Side-chain substitutions in a minibinder against sporulation protein YabP

Target sequence: MMDEKPKLARKHSLDMENREKARITGVNDVISFDLENVLLETDYGMMTIHGDDLHVRRLSVEKGEVDVDGRIDAIQYSDVKSYAKKGSSVMSRLFG

Starting binder, 71 residues: NMFELLSEEELRELKEEAEKLISEIPEKNWSDKLAIYIEEFFRAAELQEKKPNENSAAAIRHQLERIKELL

This is the structural model for those sequences.
């Protein structure tokens, strides 16, 4: 085994009701959450929930579960590398 | 409670703490994940200043802890 740690497949699911309540499993970490965006890390990429009046009701990193309430407009996945590239301007802001 | 709203003074203190930590990060310790947490911290701080809410307050606290853990 290389330096990578062994990793059991972690089932990731999204259950959404009425675009108002989402239950997400298989969450490795919650990166960011505000009223318009919830950003989650999963084994399948960065999951972004876009919406309005979003609230994180429950967050269990140990169980990998997140509950989000609000008005849900979009669900988007992106690769971690692609997301990091979009945010790479942090260095230029710090040096600017 | 991480979802407790932040006062103006508490937010200023957390921003100053984050800025100090960031200034001390060795260049070799920067990673894509660390950069994302830092960017999201300041985005959440800006939102908290404009529209105080429990979600951004919790995000700020969580992100600062993750920055500290990734140093």
């Amino acid at each position: 085994m290389m330096d990578e740690k062994p990793k059991l497949a972690r089932k990731h699911s999204l259950d959404m009701e009425n675009r108002e309540k989402a239950r997400i499993t298989g969450v490795n970490d919650v990166i960011s959450f505000d009223l318009e965006n919830v950003l989650l890390e999963t084994d399948y990429g960065m999951m972004t929930i876009h919406g309005d009046d979003l609230h994180v009701r429950r967050l269990s990193v140990e169980k990998g579960e997140v509950d989000v309430d609000g008005r849900i407009d979009a669900i988007q996945y992106s690769d971690v590398k692609s997301y990091a590239k979009k945010g790479s301007s942090v260095m230029s802001r710090l040096f600017g | 409670n991480m979802f407790e709203l932040l006062s103006e003074e508490e937010l200023r203190e957390l921003k100053e703490e984050a800025e100090k930590l960031i200034s001390e990060i060795p260049e070799k310790n920067w990673s894509d994940k660390l950069a994302i947490y830092i960017e999201e911290f300041f985005r959440a701080a800006e939102l908290q200043e404009k529209k105080p809410n429990e979600n951004s307050a919790a995000a700020i606290r969580h992100q600062l802890e993750r920055i500290k853990e990734l140093l």

The site on YabP included a strand running from Asp29 to Asp34, its neighbors Leu35, Leu39, Glu41 and Leu54 to Val56, and a largely helical stretch from Tyr83 to Phe95. The binder met it mainly with its second and third helices. All structures and outcomes here were computed, and none was measured. Each step made one substitution in the reference, the best binder up to that point.

The first step, E40Q, removed the charge from a second-helix glutamate that hydrogen-bonded to target Ser32 and Tyr83 and lay against Leu39. The substitution was predicted to leave the interaction alone. Gln40 kept the packing and the Ser32 bond, so the charge and the Tyr83 bond seemed dispensable.

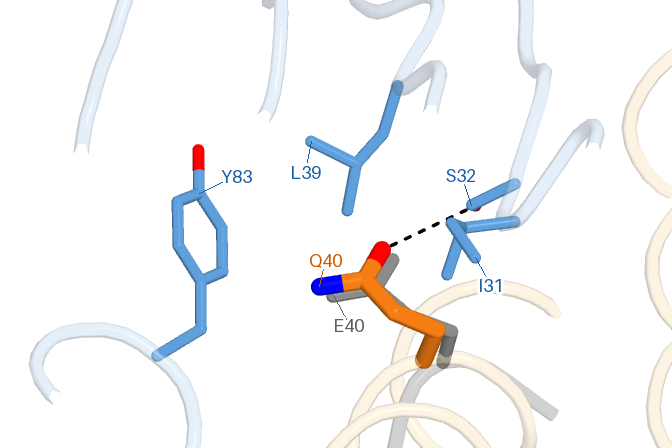
E40Q beside target Ile31, Ser32, Leu39 and Tyr83, with the old side chain gray, the new one orange and target residues blue. Each close-up shows one of several predicted models, with close polar atoms joined by dashes; the description keeps to bonds found in a majority of the models.

E39D shortened the adjacent glutamate, which rested on target Gly87 and Val90. Modeling suggested that the binder retained its affinity. Asp39 only grazed target Ser88, implying that the original packing contributed little.

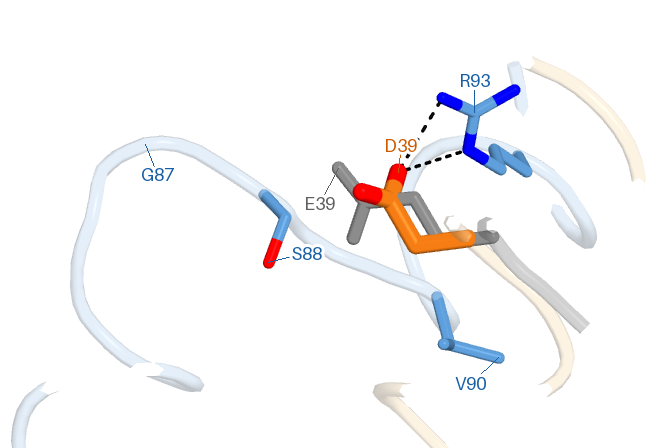
E39D with target Gly87, Ser88, Val90 and Arg93.

N53S changed a loop asparagine that leaned on target Leu35. It appeared to have no effect on predicted binding. Ser53 made no lasting contact, and binder Asn55 lost its bond to the backbone of target Asp34, so neither interaction looked essential.

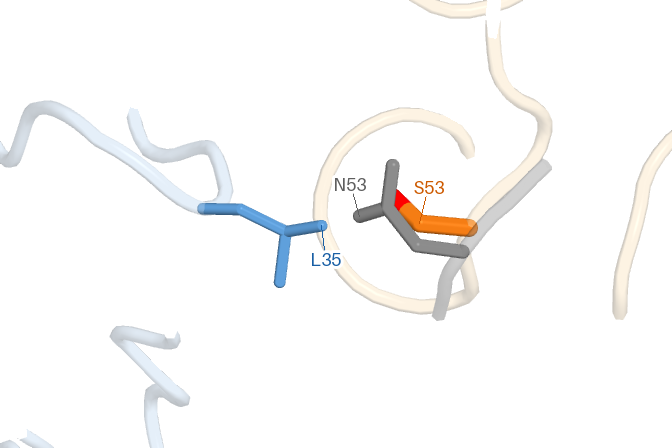
N53S with target Leu35.

A44S added a hydroxyl to a second-helix alanine that had no consistent contact with YabP. The variant was predicted to bind better and became the reference. Ser44 just brushed target Ser32, while binder Asn55 again lost its backbone bond to target Asp34. A hydroxyl could suit a neighboring serine, but these contacts did not explain the gain.

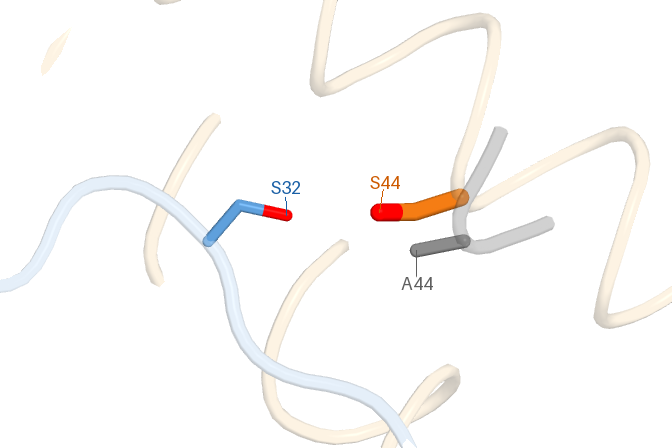
A44S with target Ser32.

H62L replaced a third-helix histidine that hydrogen-bonded to the backbone of target Val30. Carrying it, the binder was unchanged in computed binding. Leu62 packed against Val30 instead, perhaps trading the polar contact for a nonpolar one of similar worth.

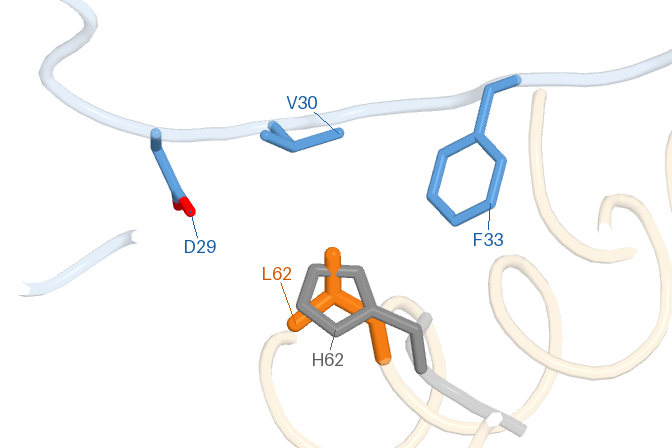
H62L with target Asp29, Val30 and Phe33.

Q63T altered the next residue, a glutamine hydrogen-bonded to both the backbone of target Ile31 and to Ser32. The modeled complex suggested looser binding than the reference. The variant could not be placed reliably on the target, so its contacts were unknown, but a short, branched threonine probably could not reach both partners.

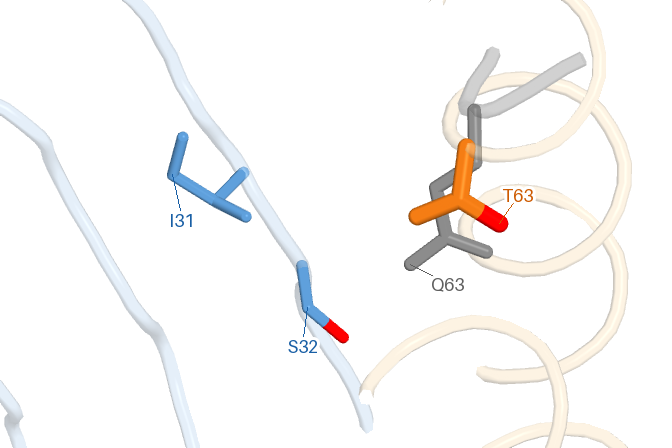
Q63T with target Ile31 and Ser32.

F42L shrank a second-helix phenylalanine that made no persistent target contact. The interaction was predicted to stay about the same. Leu42 met target Arg93 and Leu94, binder Glu19 reached target Leu94 and Phe95, and binder Glu46 formed a salt bridge with target Arg93. Extra contacts with this end of YabP apparently brought little net benefit.

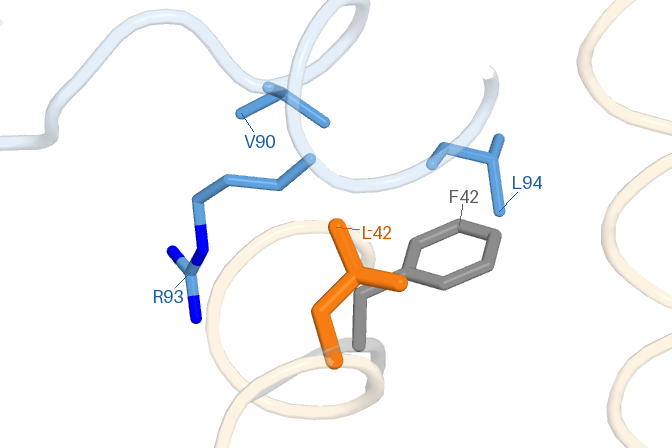
F42L with target Val90, Arg93 and Leu94.

N55Q lengthened an asparagine early in the third helix, which touched target Asp34 and hydrogen-bonded to the Leu54 backbone. Modeling suggested that the binder gained affinity, and this variant, which also carried Ser44, became the reference. Gln55 lay against target Phe33, Asp34, Leu35 and His55 and bonded to the Val56 backbone. The extra methylene likely let it fill a space that asparagine only partly occupied.

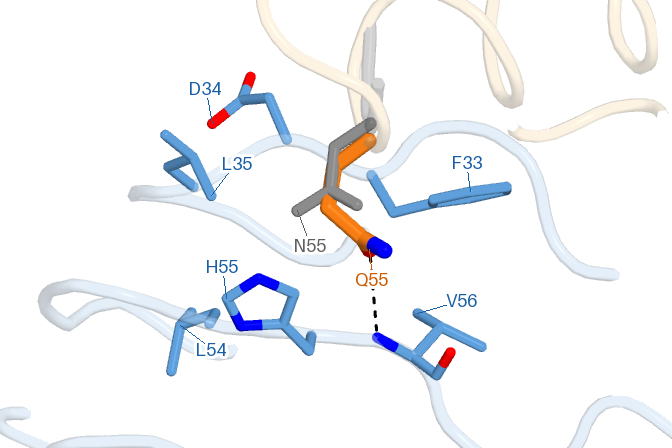
N55Q with target Phe33, Asp34, Leu35, His55 and Val56.

Q55F put an aromatic ring in place of that glutamine, with its broad packing and backbone bond. It appeared to impair predicted binding. Phe55 kept target Leu35 and His55 but lost Phe33, Asp34 and the Val56 bond, and binder Asn53 came off target Leu35. The rigid ring may have been the wrong shape to settle against the strand.

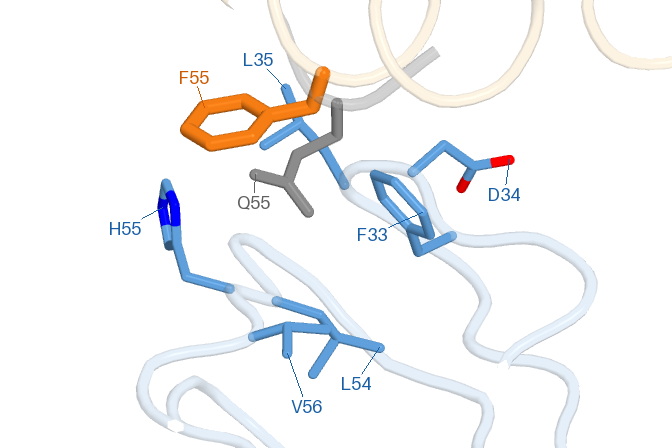
Q55F with target Phe33, Asp34, Leu35, His55 and Val56.

Q63D placed an acid where glutamine bonded to target Ile31 and Ser32. The variant was predicted to bind far worse and was dropped. Asp63 scarcely reached either residue, and binder Gln55 shifted its backbone bond from target Val56 to Leu54. Aspartate is shorter and has no side-chain hydrogen bond donor, which probably kept it from standing in for the amide.

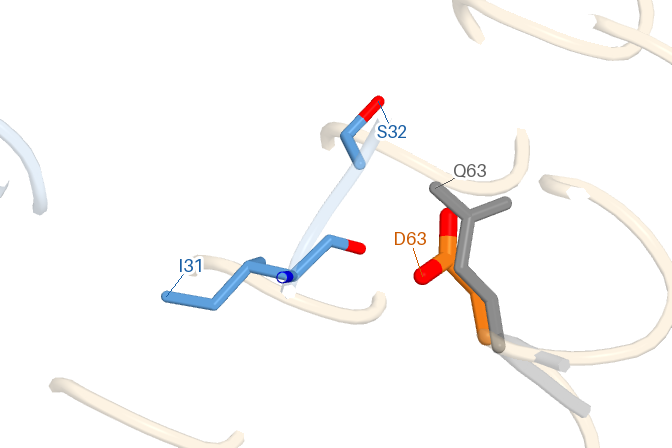
Q63D with target Ile31 and Ser32.

D32P changed a second-helix aspartate resting on target Ala84. With proline there, the binder matched the reference in modeled binding. Pro32 only skimmed target Val80 and Ala84, and a salt bridge from binder Arg43 to target Asp34 disappeared. The position lies near the start of its helix, where proline is often tolerated.

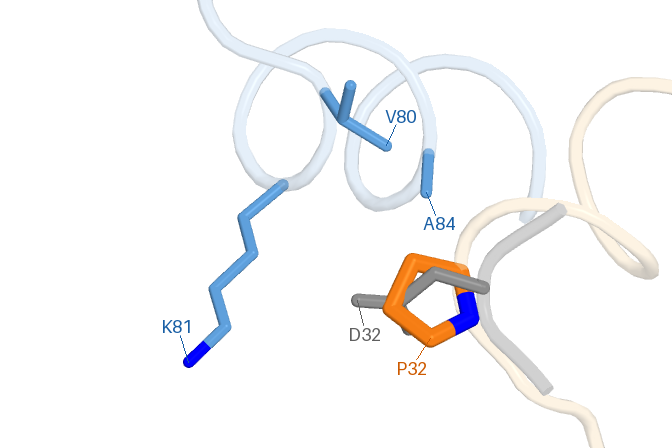
D32P with target Val80, Lys81 and Ala84.

E40F exchanged the glutamate that packed against target Ile31, Ser32 and Leu39 and hydrogen-bonded to Ser32 and Tyr83. The modeled complex suggested much tighter binding, and Phe40 joined Ser44 and Gln55 in the reference. The ring packed against all four target residues. Elsewhere, binder Glu27 engaged target Ser89 and Val90, while the bridge from binder Arg43 to target Asp34 was lost. Ile31, Leu39 and Tyr83 form a largely hydrophobic patch, which a ring probably covered better than glutamate or glutamine, without the cost of burying a polar group.

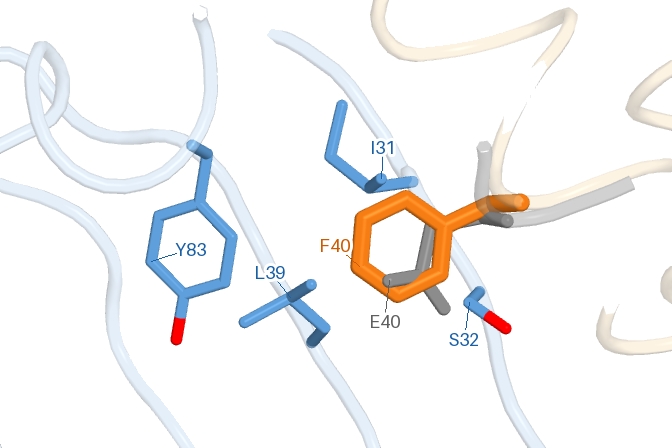
E40F with target Ile31, Ser32, Leu39 and Tyr83.

A58L enlarged a third-helix alanine lying on target Phe33. It was predicted to weaken the interaction greatly. Leu58 still touched Phe33, but binder His62 no longer packed against target Val30. The larger side chain may have propped the helix away from the strand.

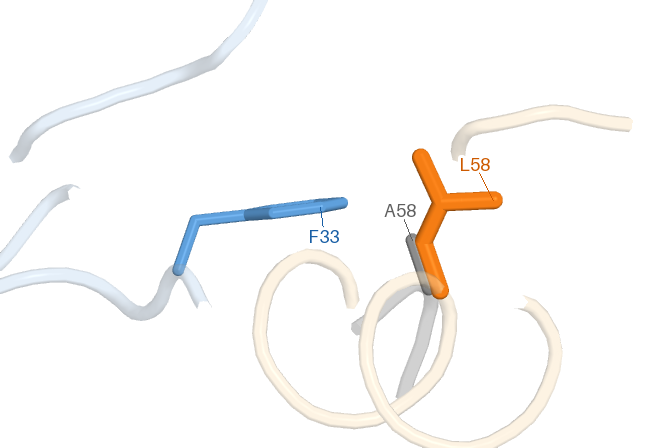
A58L with target Phe33.

R43K swapped a second-helix arginine that touched target Leu94 and sat close to the like charge of Arg93. Modeling suggested that affinity was preserved. Lys43 had no stable target contact. Either the lost packing and the relieved repulsion offset each other, or neither mattered much.

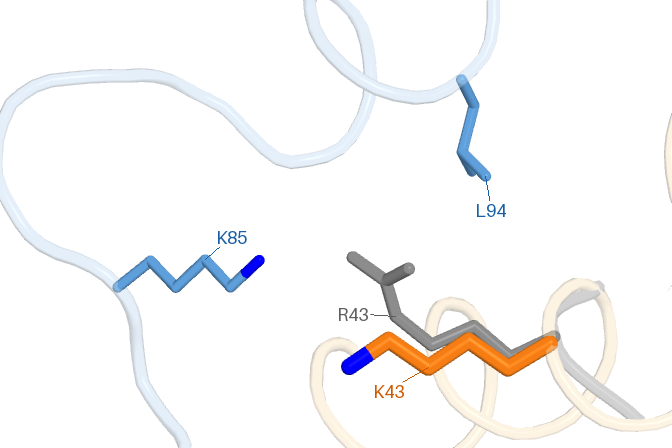
R43K with target Lys85 and Leu94.

E39P replaced a glutamate that, in this reference, packed against target Val90 and formed a salt bridge with Arg93. It appeared to make no difference to predicted binding. Pro39 touched target Gly87 instead, and binder Ser44 lost a hydrogen bond it had by then formed with target Ser32. Proline usually strains a helix, so this tolerance said little about how well the binder would fold.

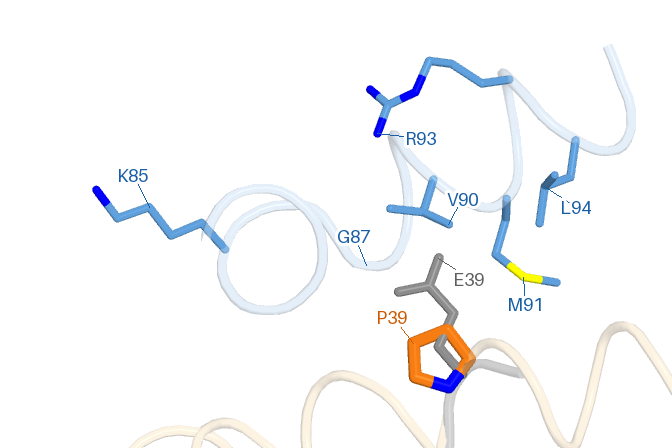
E39P with target Gly87, Val90, Met91, Arg93 and Leu94.

Q63F substituted a ring for the glutamine bonded to target Ile31 and Ser32. This variant was computed to bind far worse and was set aside. The model gave no trustworthy bound arrangement. With threonine and aspartate also unfavorable, the position seemed to need glutamine's combination of reach and hydrogen bonding.

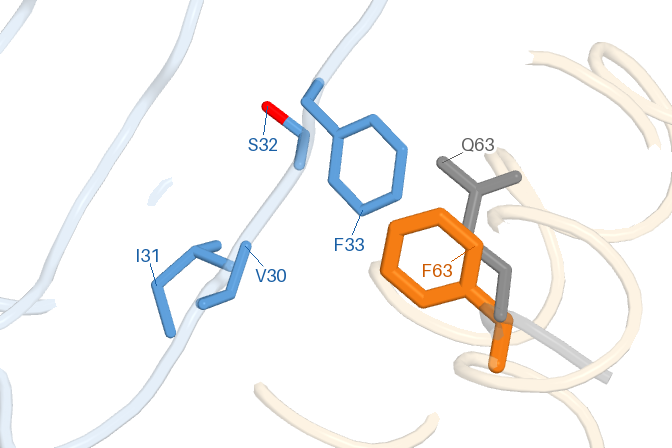
Q63F with target Val30, Ile31, Ser32 and Phe33.

Q55I removed the amide from the residue that lay on target Phe33, Asp34, Leu35 and His55 and bonded to the Val56 backbone. Carrying it, the binder was level with the reference in predicted binding. Ile55 kept all that packing without the hydrogen bond, and binder Ser44 lost its bond to target Ser32. Since asparagine and phenylalanine each covered only part of this surface, fit probably mattered more here than polarity.

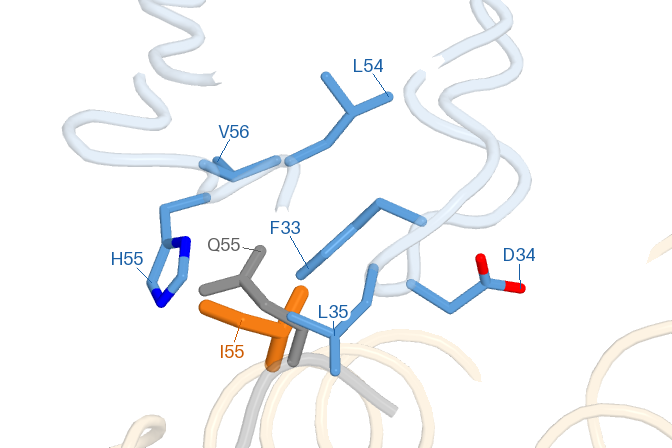
Q55I with target Phe33, Asp34, Leu35, His55 and Val56.

F40S put a small polar residue in place of the ring covering target Ile31, Ser32, Leu39 and Tyr83. The modeled complex suggested much looser binding. Ser40 hardly touched the first three and lost Tyr83, and binder Glu27 left target Ser89 and Val90. The hydrophobic patch was presumably left unfilled.

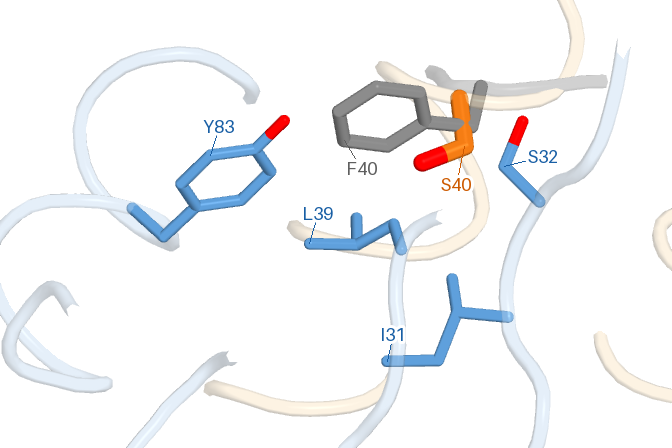
F40S with target Ile31, Ser32, Leu39 and Tyr83.

A59V added two methyl groups to the other third-helix alanine on target Phe33. It was predicted to weaken the interaction sharply. Val59 touched target Ser32 as well as Phe33, but binder Tyr37 lost its contacts with target Asp29 and the Val30 backbone, and binder Asn53 left target Leu35. As at position 58, added bulk seemed to disturb a close fit.

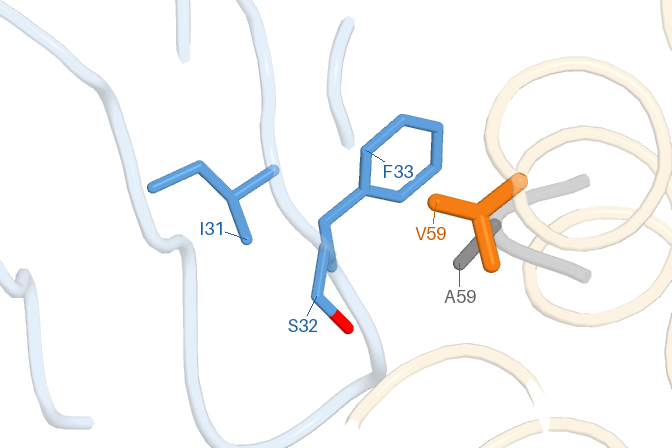
A59V with target Ile31, Ser32 and Phe33.

The best design overall carried E40F, A44S and N55Q. It was predicted to bind far better than the starting binder, and its interface was modeled with confidence.

Final binder: NMFELLSEEELRELKEEAEKLISEIPEKNWSDKLAIYIEFFFRSAELQEKKPNEQSAAAIRHQLERIKELL

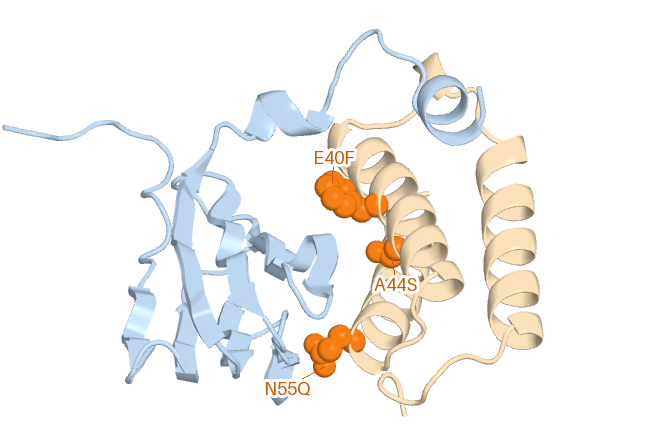
The whole final complex, with the target pale blue, the binder pale orange and the side chains that differ from the start shown as orange spheres.

The predictions favored a binder fitted closely to the YabP strand around Ile31, Ser32 and Phe33. They preferred a large hydrophobic side chain, here phenylalanine, at binder position 40 to cover target Ile31, Leu39 and Tyr83, and glutamine at 63 to bond with the target's Ile31 backbone and Ser32. Position 55 did best with a medium-sized side chain, glutamine or isoleucine, spanning target Phe33 to Leu35 and His55. Alanines at 58 and 59 suited the close approach to target Phe33. Serine was preferred to alanine at 44, although its bond to target Ser32 could be lost without apparent cost.

Binder positions 32, 39, 42, 43, 53 and 62 tolerated the substitutions tried, and added contacts with target Arg93 to Phe95 offered no clear advantage. The models argued against small or polar residues at 40, an aromatic ring at 55, extra bulk at 58 or 59, and replacing the glutamine at 63.